# Reading a nanobody interface with a Vibrio regulator

An aspartate sits at the center of this site on a Vibrio regulator protein, on a helix touched by both CDR1 and CDR3 of the starting nanobody. All structures and binding effects here come from computation, not experiment.

Target: MVEEFKEELDISVFENNIHQIRKKKNIGIHQLKLMYKTGEELYNSYQLKEAETLFQAYTVLNPYDHRGPGCLASIYLEQGRYKQALDTLKILRSFPTCHLDEVFINISLCHYKLEQHDDAVSVLMVVKKDTLNTFYQTRYDYLKSQLNPYLSGACFLA

Starting nanobody and first lead: QVQLQESGGGLVQPGGSLRLSCAASGFSITSGVMSWVRQAPGEGREWVSFILSDDGSTYYADSVKGRFTIARDNVKNTLYLLMDSLKSDDTAVYYCAKRTQTLGGLLRYYWGQGTQVTVSS

Structure prediction before any mutation:
């Protein structure tokens, strides 16, 4: 089922208009759940190009699910594609269902990697570190340490 | 010469409204992060609101969210802070600030002289 769904989706997406794929395949909630799970499996096995293709299709077919842009941003970050990650994170930020502090951490990271220190510091300043899991607390501390030398001795978050 | 000049402060009753203006000269108001910072008597400076240089998105401190609105007019090169539902806790000197990134990546602040906002019955 996963391999059949993946193969069918790949063919339809690249040969036909994505909007027509949803209509032609009568893609409902169960098919969307399978697409998401397949994308996670691809990502977790480091098949990032295939995961990207699948989550791009998922995002078009399910535009109200923040996890589409969320997974794409994670892929772009993993690949060091910081401009694409940033553009995707700005879309993700607008979803009321996203974890906003995590999104801000990743936006700040993109700005830092793009050498946009002013914006990186500003966004990091609004993050509530104590509400984050260990992974994002570590990323917060990394960004703070990397940006601090550029503050000319000023308080980082003042 | 980078210059920032605030205006629009004054005395207002609780629940009142004010509009602060910050006229910028010597730079484009879109060339860096623009912010409002306030300092109450005997307190340190407190960040109020800012506009990102990248996409013009706006951010607010929790203490003012939903009551204050930051805006910029790129033609007039002017930053605004629209303050509604003012409380006594909002009494402070309000500063307009610009952050600039040098070629070496260092961040530098420029500050206006401030404008006094007093909220009292």
């Amino acid at each position: 089922m996963v391999e059949e769904f993946k193969e069918e989706l790949d063919i339809s997406v690249f040969e036909n208009n994505i909007h027509q794929i949803r209509k032609k395949k009568n893609i409902g909630i169960h098919q969307l759940k399978l697409m998401y799970k397949t994308g996670e499996e691809l990502y977790n096995s480091y098949q990032l190009k295939e995961a990207e293709t699948l989550f791009q299709a998922y995002t078009v077919l399910n535009p109200y699910d923040h996890r589409g842009p969320g997974c794409l941003a994670s892929i772009y970050l993993e690949q060091g594609r910081y401009k694409q990650a940033l553009d995707t994170l700005k879309i993700l930020r607008s979803f009321p269902t996203c974890h906003l502090d995590e999104v801000f951490i990743n936006i700040s990271l993109c700005h830092y990697k793009l050498e946009q220190h002013d914006d990186a510091v500003s966004v990091l300043m609004v993050v509530k570190k104590d509400t984050l899991n260990t992974f994002y607390q570590t990323r917060y501390d990394y960004l703070k340490s990397q940006l601090n030398p550029y503050l000319s001795g000023a308080c980082f978050l003042a | 010469q980078v210059q920032l000049q605030e205006s629009g402060g004054g005395l207002v009753q609780p629940g009142g409204s004010l509009r602060l203006s910050c006229a910028a000269s010597g730079f484009s108001i879109t060339s860096g992060v623009m912010s409002w910072v306030r300092q109450a008597p005997g307190e340190g400076r407190e960040w109020v609101s800012f506009i990102l240089s990248d996409d013009g998105s706006t951010y607010y401190a929790d203490s003012v969210k939903g009551r204050f609105t930051i805006a910029r007019d790129n033609v007039k090169n002017t930053l605004y802070l629209l303050m509604d539902s003012l409380k006594s806790d909002d009494t402070a000197v309000y500063y307009c600030a610009k952050r600039t990134q040098t070629l070496g990546g260092l961040l530098r602040y420029y500050w206006g002289q401030g404008t006094q906002v007093t909220v009292s019955s």

Numbering is sequential along each chain, not an antibody scheme. Mutated residues always belong to the binder.

## Trial 1: F50->W/L107->Q

F50 in CDR2 rests on target S122, M125 and V126. L107 in CDR3 nestles against target H117, D118, V121 and L151 and pairs backbones with Y150. The variant is predicted to perform worse than the current lead. It has no reliable placement; extra bulk or lost hydrophobic contact could be responsible.

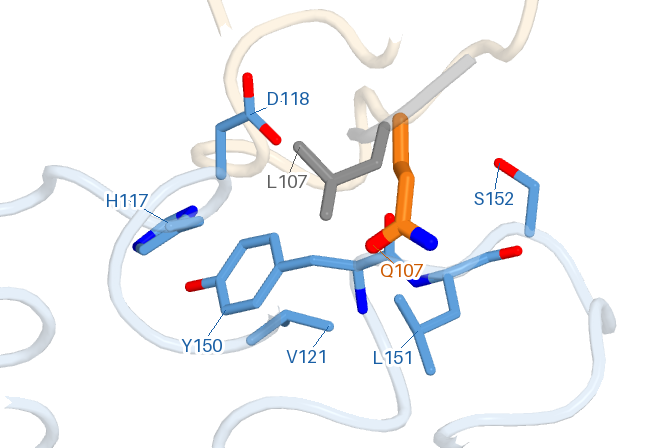
L107->Q overlaid on the earlier pose, old side chain gray and new orange, with target residues including H117, V121 and Y150 in blue. These views use one predicted model apiece and draw its polar contacts as dashes; a bond that most other predictions lack is treated as absent in the text.

## Trial 2: V33->L/L107->F

V33 in CDR1 touches target D118 and S122, while L107 lies against target V121. In the model, this pair strongly disfavors binding. No convincing pose emerges, perhaps because the larger side chains crowd the helix.

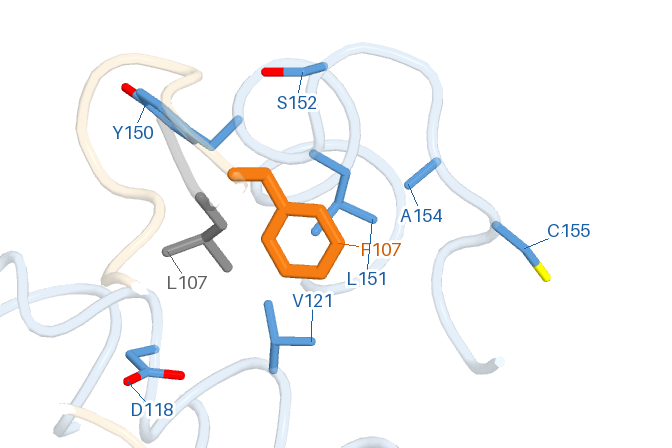
L107->F overlaid on the earlier pose, near target D118, V121 and Y150.

## Trial 3: F50->Y/L107->F

F50, over target V126, gains a hydroxyl, and L107, beside target V121, turns aromatic. This binder is predicted to fall far short of the current lead. Its placement is uncertain. F107 is the recurring suspect, though never tested alone.

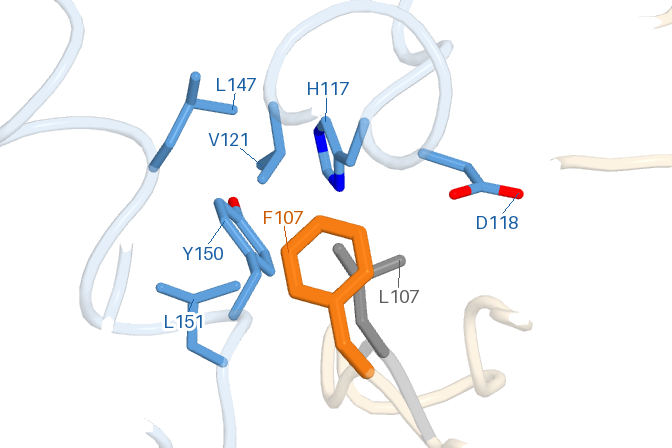
L107->F overlaid on the earlier pose, near target H117, L147 and L151.

## Trial 4: S53->R/D54->S

In CDR2, S53 hydrogen-bonds to target D119. D54 forms a salt bridge with target K90 but also sits near D119's negative charge. The predicted classification is strongly affinity-enhancing, and this becomes the current lead.

R53 now bridges to target D118, which loses its bridge to binder R99, and S54 hydrogen-bonds to target D119. Binder T58 and Y59 also reach target R93. Adding a positive charge and removing a negative one probably suits the paired aspartates, although the two contributions cannot be separated.

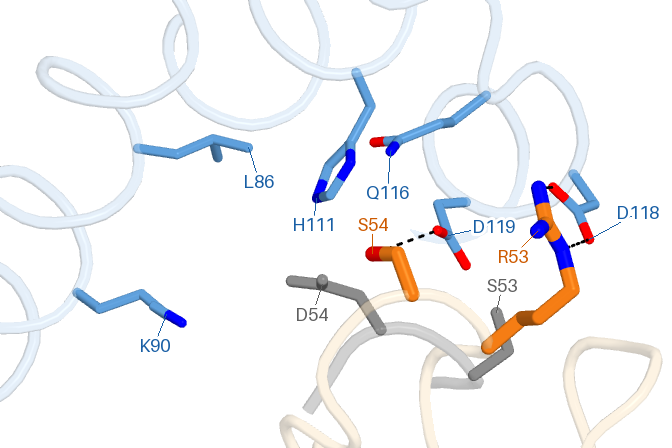
S53->R/D54->S with target K90, H111, D118 and D119.

## Trial 5: R53->S/Q101->L

R53 pairs with target D118, and Q101 in CDR3 hydrogen-bonds to the target backbone at E115, H117 and D118. Modelled engagement wanes sharply. The pose is unresolved, plausibly because both mutations remove polar anchors.

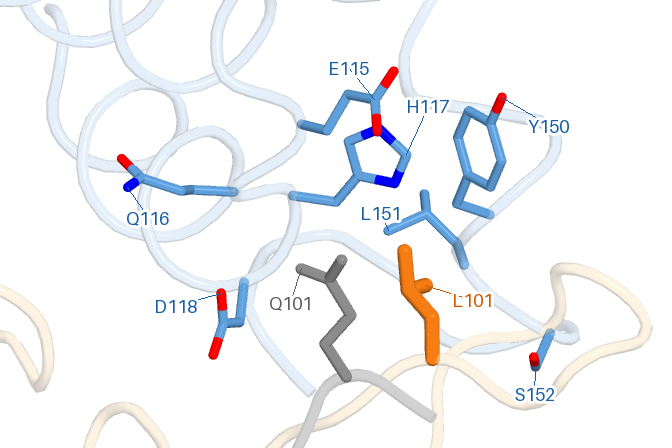
Q101->L overlaid on the earlier pose, near target E115, H117 and D118.

## Trial 6: R99->Q/Y109->F

In CDR3, R99 lies along target D118 and V121 and hydrogen-bonds to S122 and F156; Y109 touches target A158. My read of the prediction: probably a large loss in affinity. Q99 bonds to target D118's backbone and F109 meets target F156, but binder Q101 and G105 lose hydrogen bonds, suggesting a looser loop.

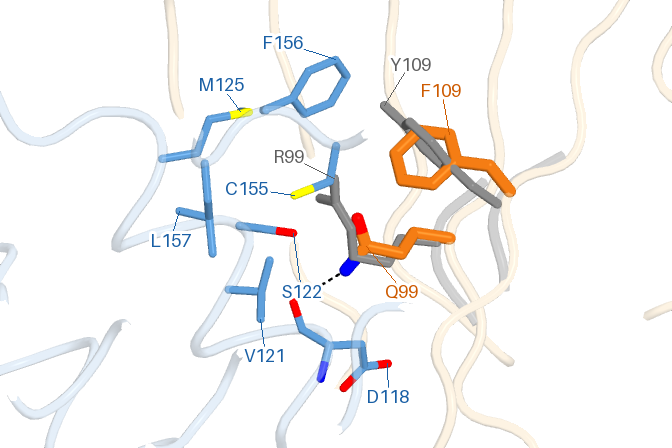
R99->Q/Y109->F with target D118, S122 and F156.

## Trial 7: R53->H/T58->A

R53 bridges to target D118, and T58 in CDR2 bonds through its backbone to target R93. The variant is expected to perform far worse than the current lead. No dependable pose results. Histidine, shorter and mostly neutral, probably cannot keep the salt bridge.

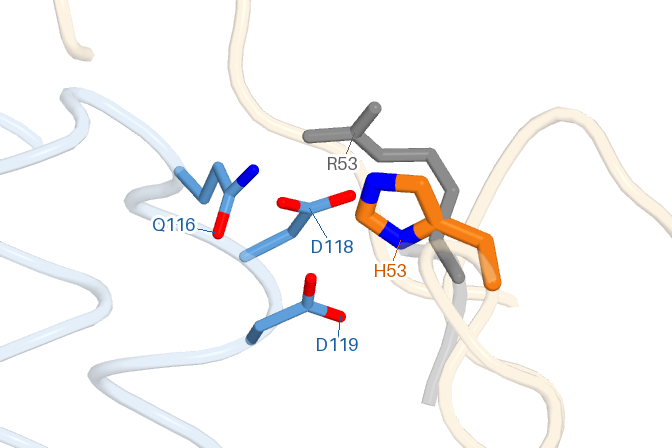
R53->H overlaid on the earlier pose, near target Q116, D118 and D119.

## Trial 8: L52->K/Y109->F

L52 in CDR2 fits against target H111, D119 and V123, and Y109 meets target A158. As computed, the pair heavily disfavors binding. The nanobody relocates, with K52 bridging to target E41 near K37, and F109 against target Y43 and Y46. Burying lysine in leucine's old place may be too costly.

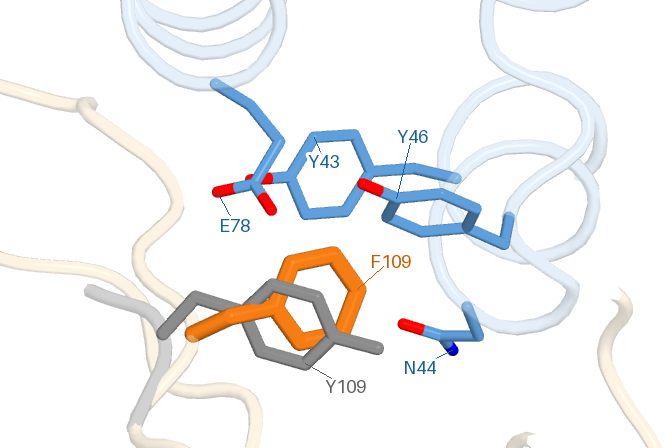
Y109->F near target Y43 and Y46, with the old binder overlaid on the new pose.

## Trial 9: Q101->L/Y109->D

Q101 bonds to the target backbone around H117, and Y109 contacts target A158. This binder is predicted to underperform the current lead badly. Without a trustworthy pose the cause is unclear, though L101 again removes side-chain hydrogen bonding.

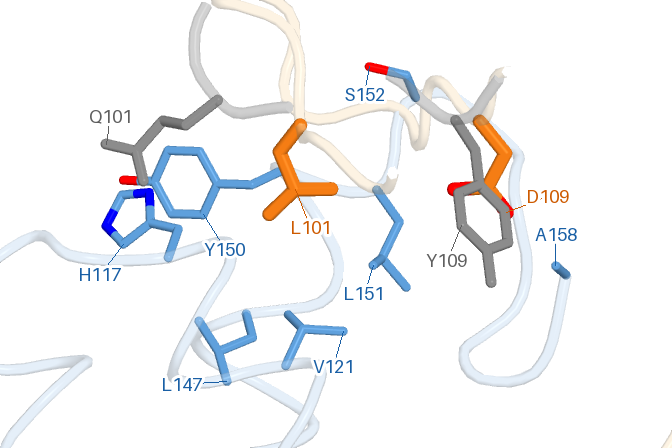
Q101->L/Y109->D overlaid on the earlier pose, near target H117, Y150 and A158.

## Trial 10: S57->T/L107->K

S57 in CDR2 grazes target K90 and R93, while L107 sits against target H117, D118 and V121. Predicted engagement drops steeply. The binder finds no clear position; lysine's charge may be unwelcome beside target V121.

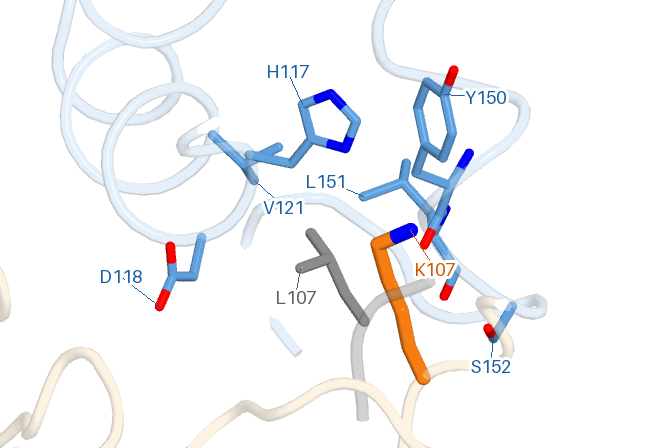
L107->K overlaid on the earlier pose, near target H117, D118 and V121.

## Trial 11: G105->K/Y109->E

G105 in CDR3 makes a backbone hydrogen bond to target H117, and Y109 rests on target A158. The computed verdict is affinity-enhancing, so both mutations join the current lead.

K105 bridges to target E115 and leans on Y150. E109 touches target C155 and bonds to F156's backbone. Framework V37 and W111 also meet target F156, while binder Q101 gives up bonds to the target backbone. Either mutation could drive the gain, plausibly by securing the site's edges.

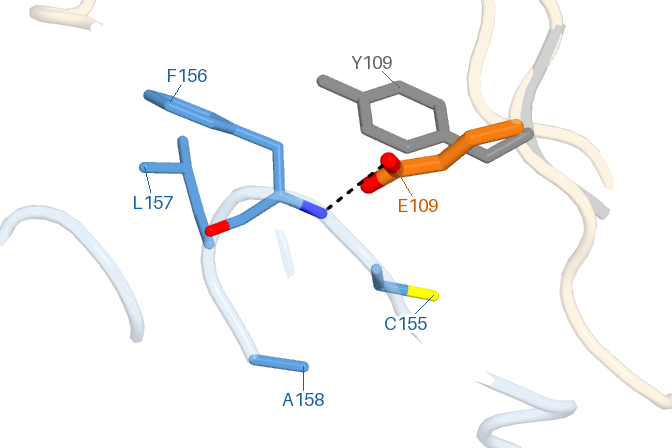
Y109->E with target C155, F156, L157 and A158.

## Trial 12: Y59->K/R108->T

Y59 in CDR2 lies against target R93, F104 and V123; R108 in CDR3 only brushes target S152. I read this prediction as a probable large loss in affinity. No pose is convincing. Lysine would remove the ring and put positive charge near target R93.

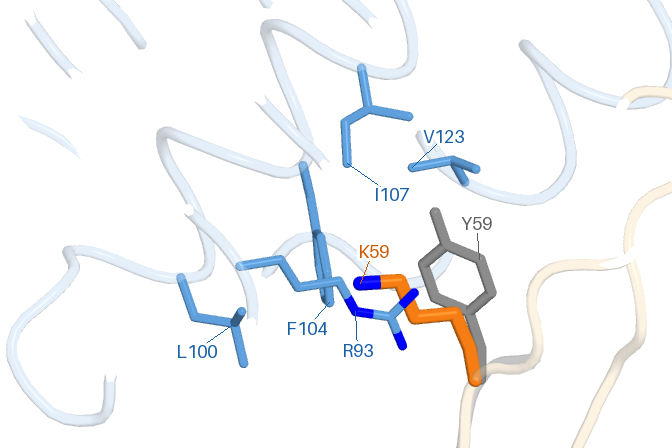
Y59->K overlaid on the earlier pose, near target R93, F104 and V123.

## Trial 13: G32->P/F50->P

G32 in CDR1 skims target D118, and F50 covers target S122, V123 and V126. The variant is predicted to perform on par with the current lead, which stays. P32 makes no lasting contact, while P50 still touches target S122 and V126. New contacts, including framework W47 with target M125, may offset the missing ring.

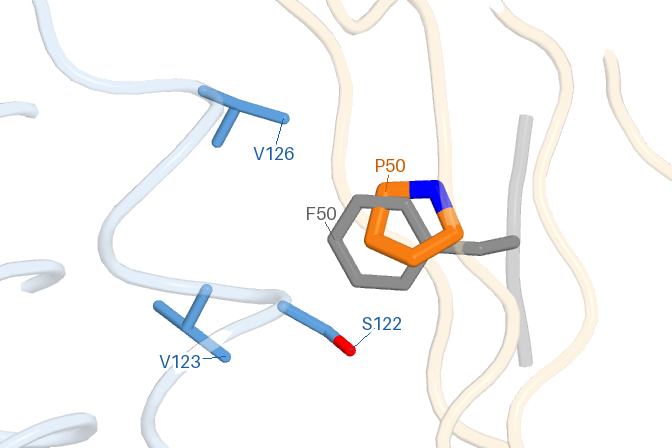
F50->P with target S122, V123 and V126.

## Trial 14: R99->H/R108->P

R99 spans target D118, V121 and S122, while R108 lightly contacts target S152. Together the mutations strongly disfavor modelled binding. H99 bonds to target S152 instead, P108 has no stable partner, and binder K105 loses target E115 and Y150. Either change might reshape CDR3.

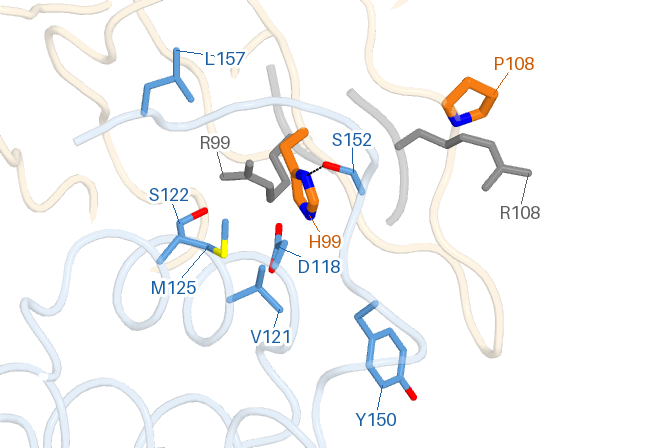
R99->H/R108->P with target D118, S122 and S152.

## Trial 15: S54->K/T100->R

S54 touches target Q116 and bonds to D119; T100 in CDR3 just reaches target D118. This binder is expected to trail the current lead by a wide margin. Its pose is undetermined. Despite the nearby acids, these long cations may not fit.

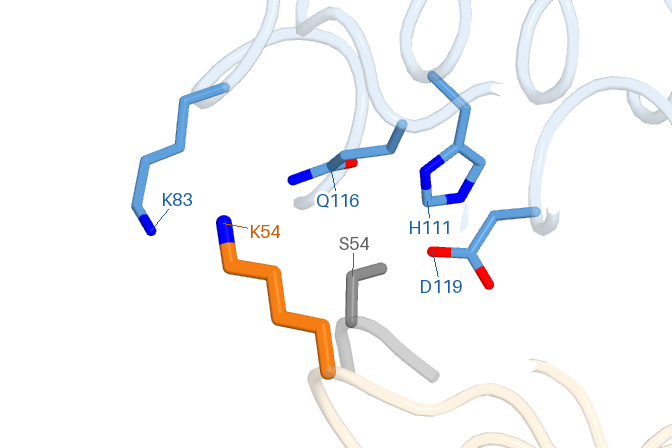
S54->K overlaid on the earlier pose, near target H111, Q116 and D119.

## Trial 16: R99->F/Q101->A

R99 hydrogen-bonds to target S122, and Q101 rests against target H117 and D118. The prediction classes this pair as strongly affinity-reducing. F99 turns to target F156, and A101 scarcely reaches target D118, so CDR3 probably loses much of its hold on the helix.

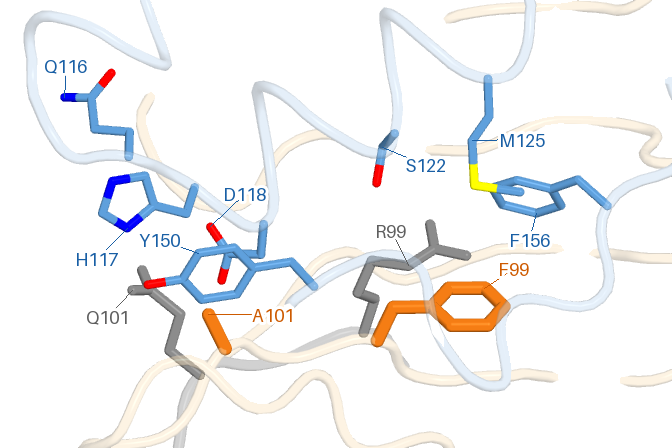
R99->F/Q101->A with target H117, D118, S122 and F156.

## Trial 17: Y59->N/L107->I

Y59 contacts target R93, F104 and V123, and L107 sits between the target helix and Y150. Computed engagement falls markedly. No reliable pose shows why, but the lost ring and isoleucine's different branching are both candidates.

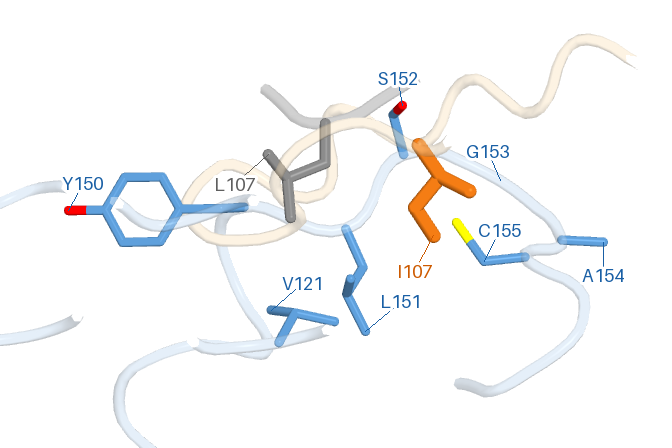
L107->I overlaid on the earlier pose, near target V121, Y150 and S152.

## The best design: S53->R/D54->S/G105->K/Y109->E

The trial 11 variant finishes as the lead, with predicted binding far better than the start's.

Final sequence: QVQLQESGGGLVQPGGSLRLSCAASGFSITSGVMSWVRQAPGEGREWVSFILRSDGSTYYADSVKGRFTIARDNVKNTLYLLMDSLKSDDTAVYYCAKRTQTLGKLLREYWGQGTQVTVSS

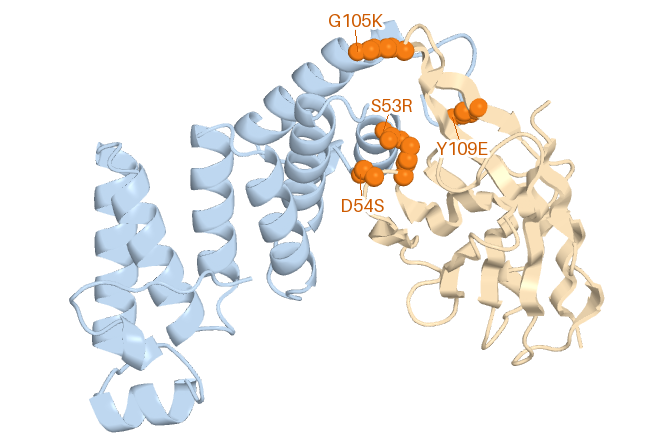
The final complex, target pale blue and binder pale orange, with side chains that differ from the start as orange spheres.

## What this target wants

The predictions favor a CDR2 matched to target D118 and D119, with arginine at binder position 53 and a small, neutral hydrogen-bonding residue at 54, flanked by hydrophobic L52 and aromatic Y59. In CDR3 they favor long, polar R99 and Q101 along the helix, leucine at 107, lysine at 105 facing target E115, and glutamate at 109 by target F156's backbone. Binder position 50 appears not to require an aromatic ring.

They disfavor lysine at binder positions 52, 54 and 59, and every tested replacement of R53, R99, Q101 or L107. All mutations come in pairs, so treat each single-position preference as an inference.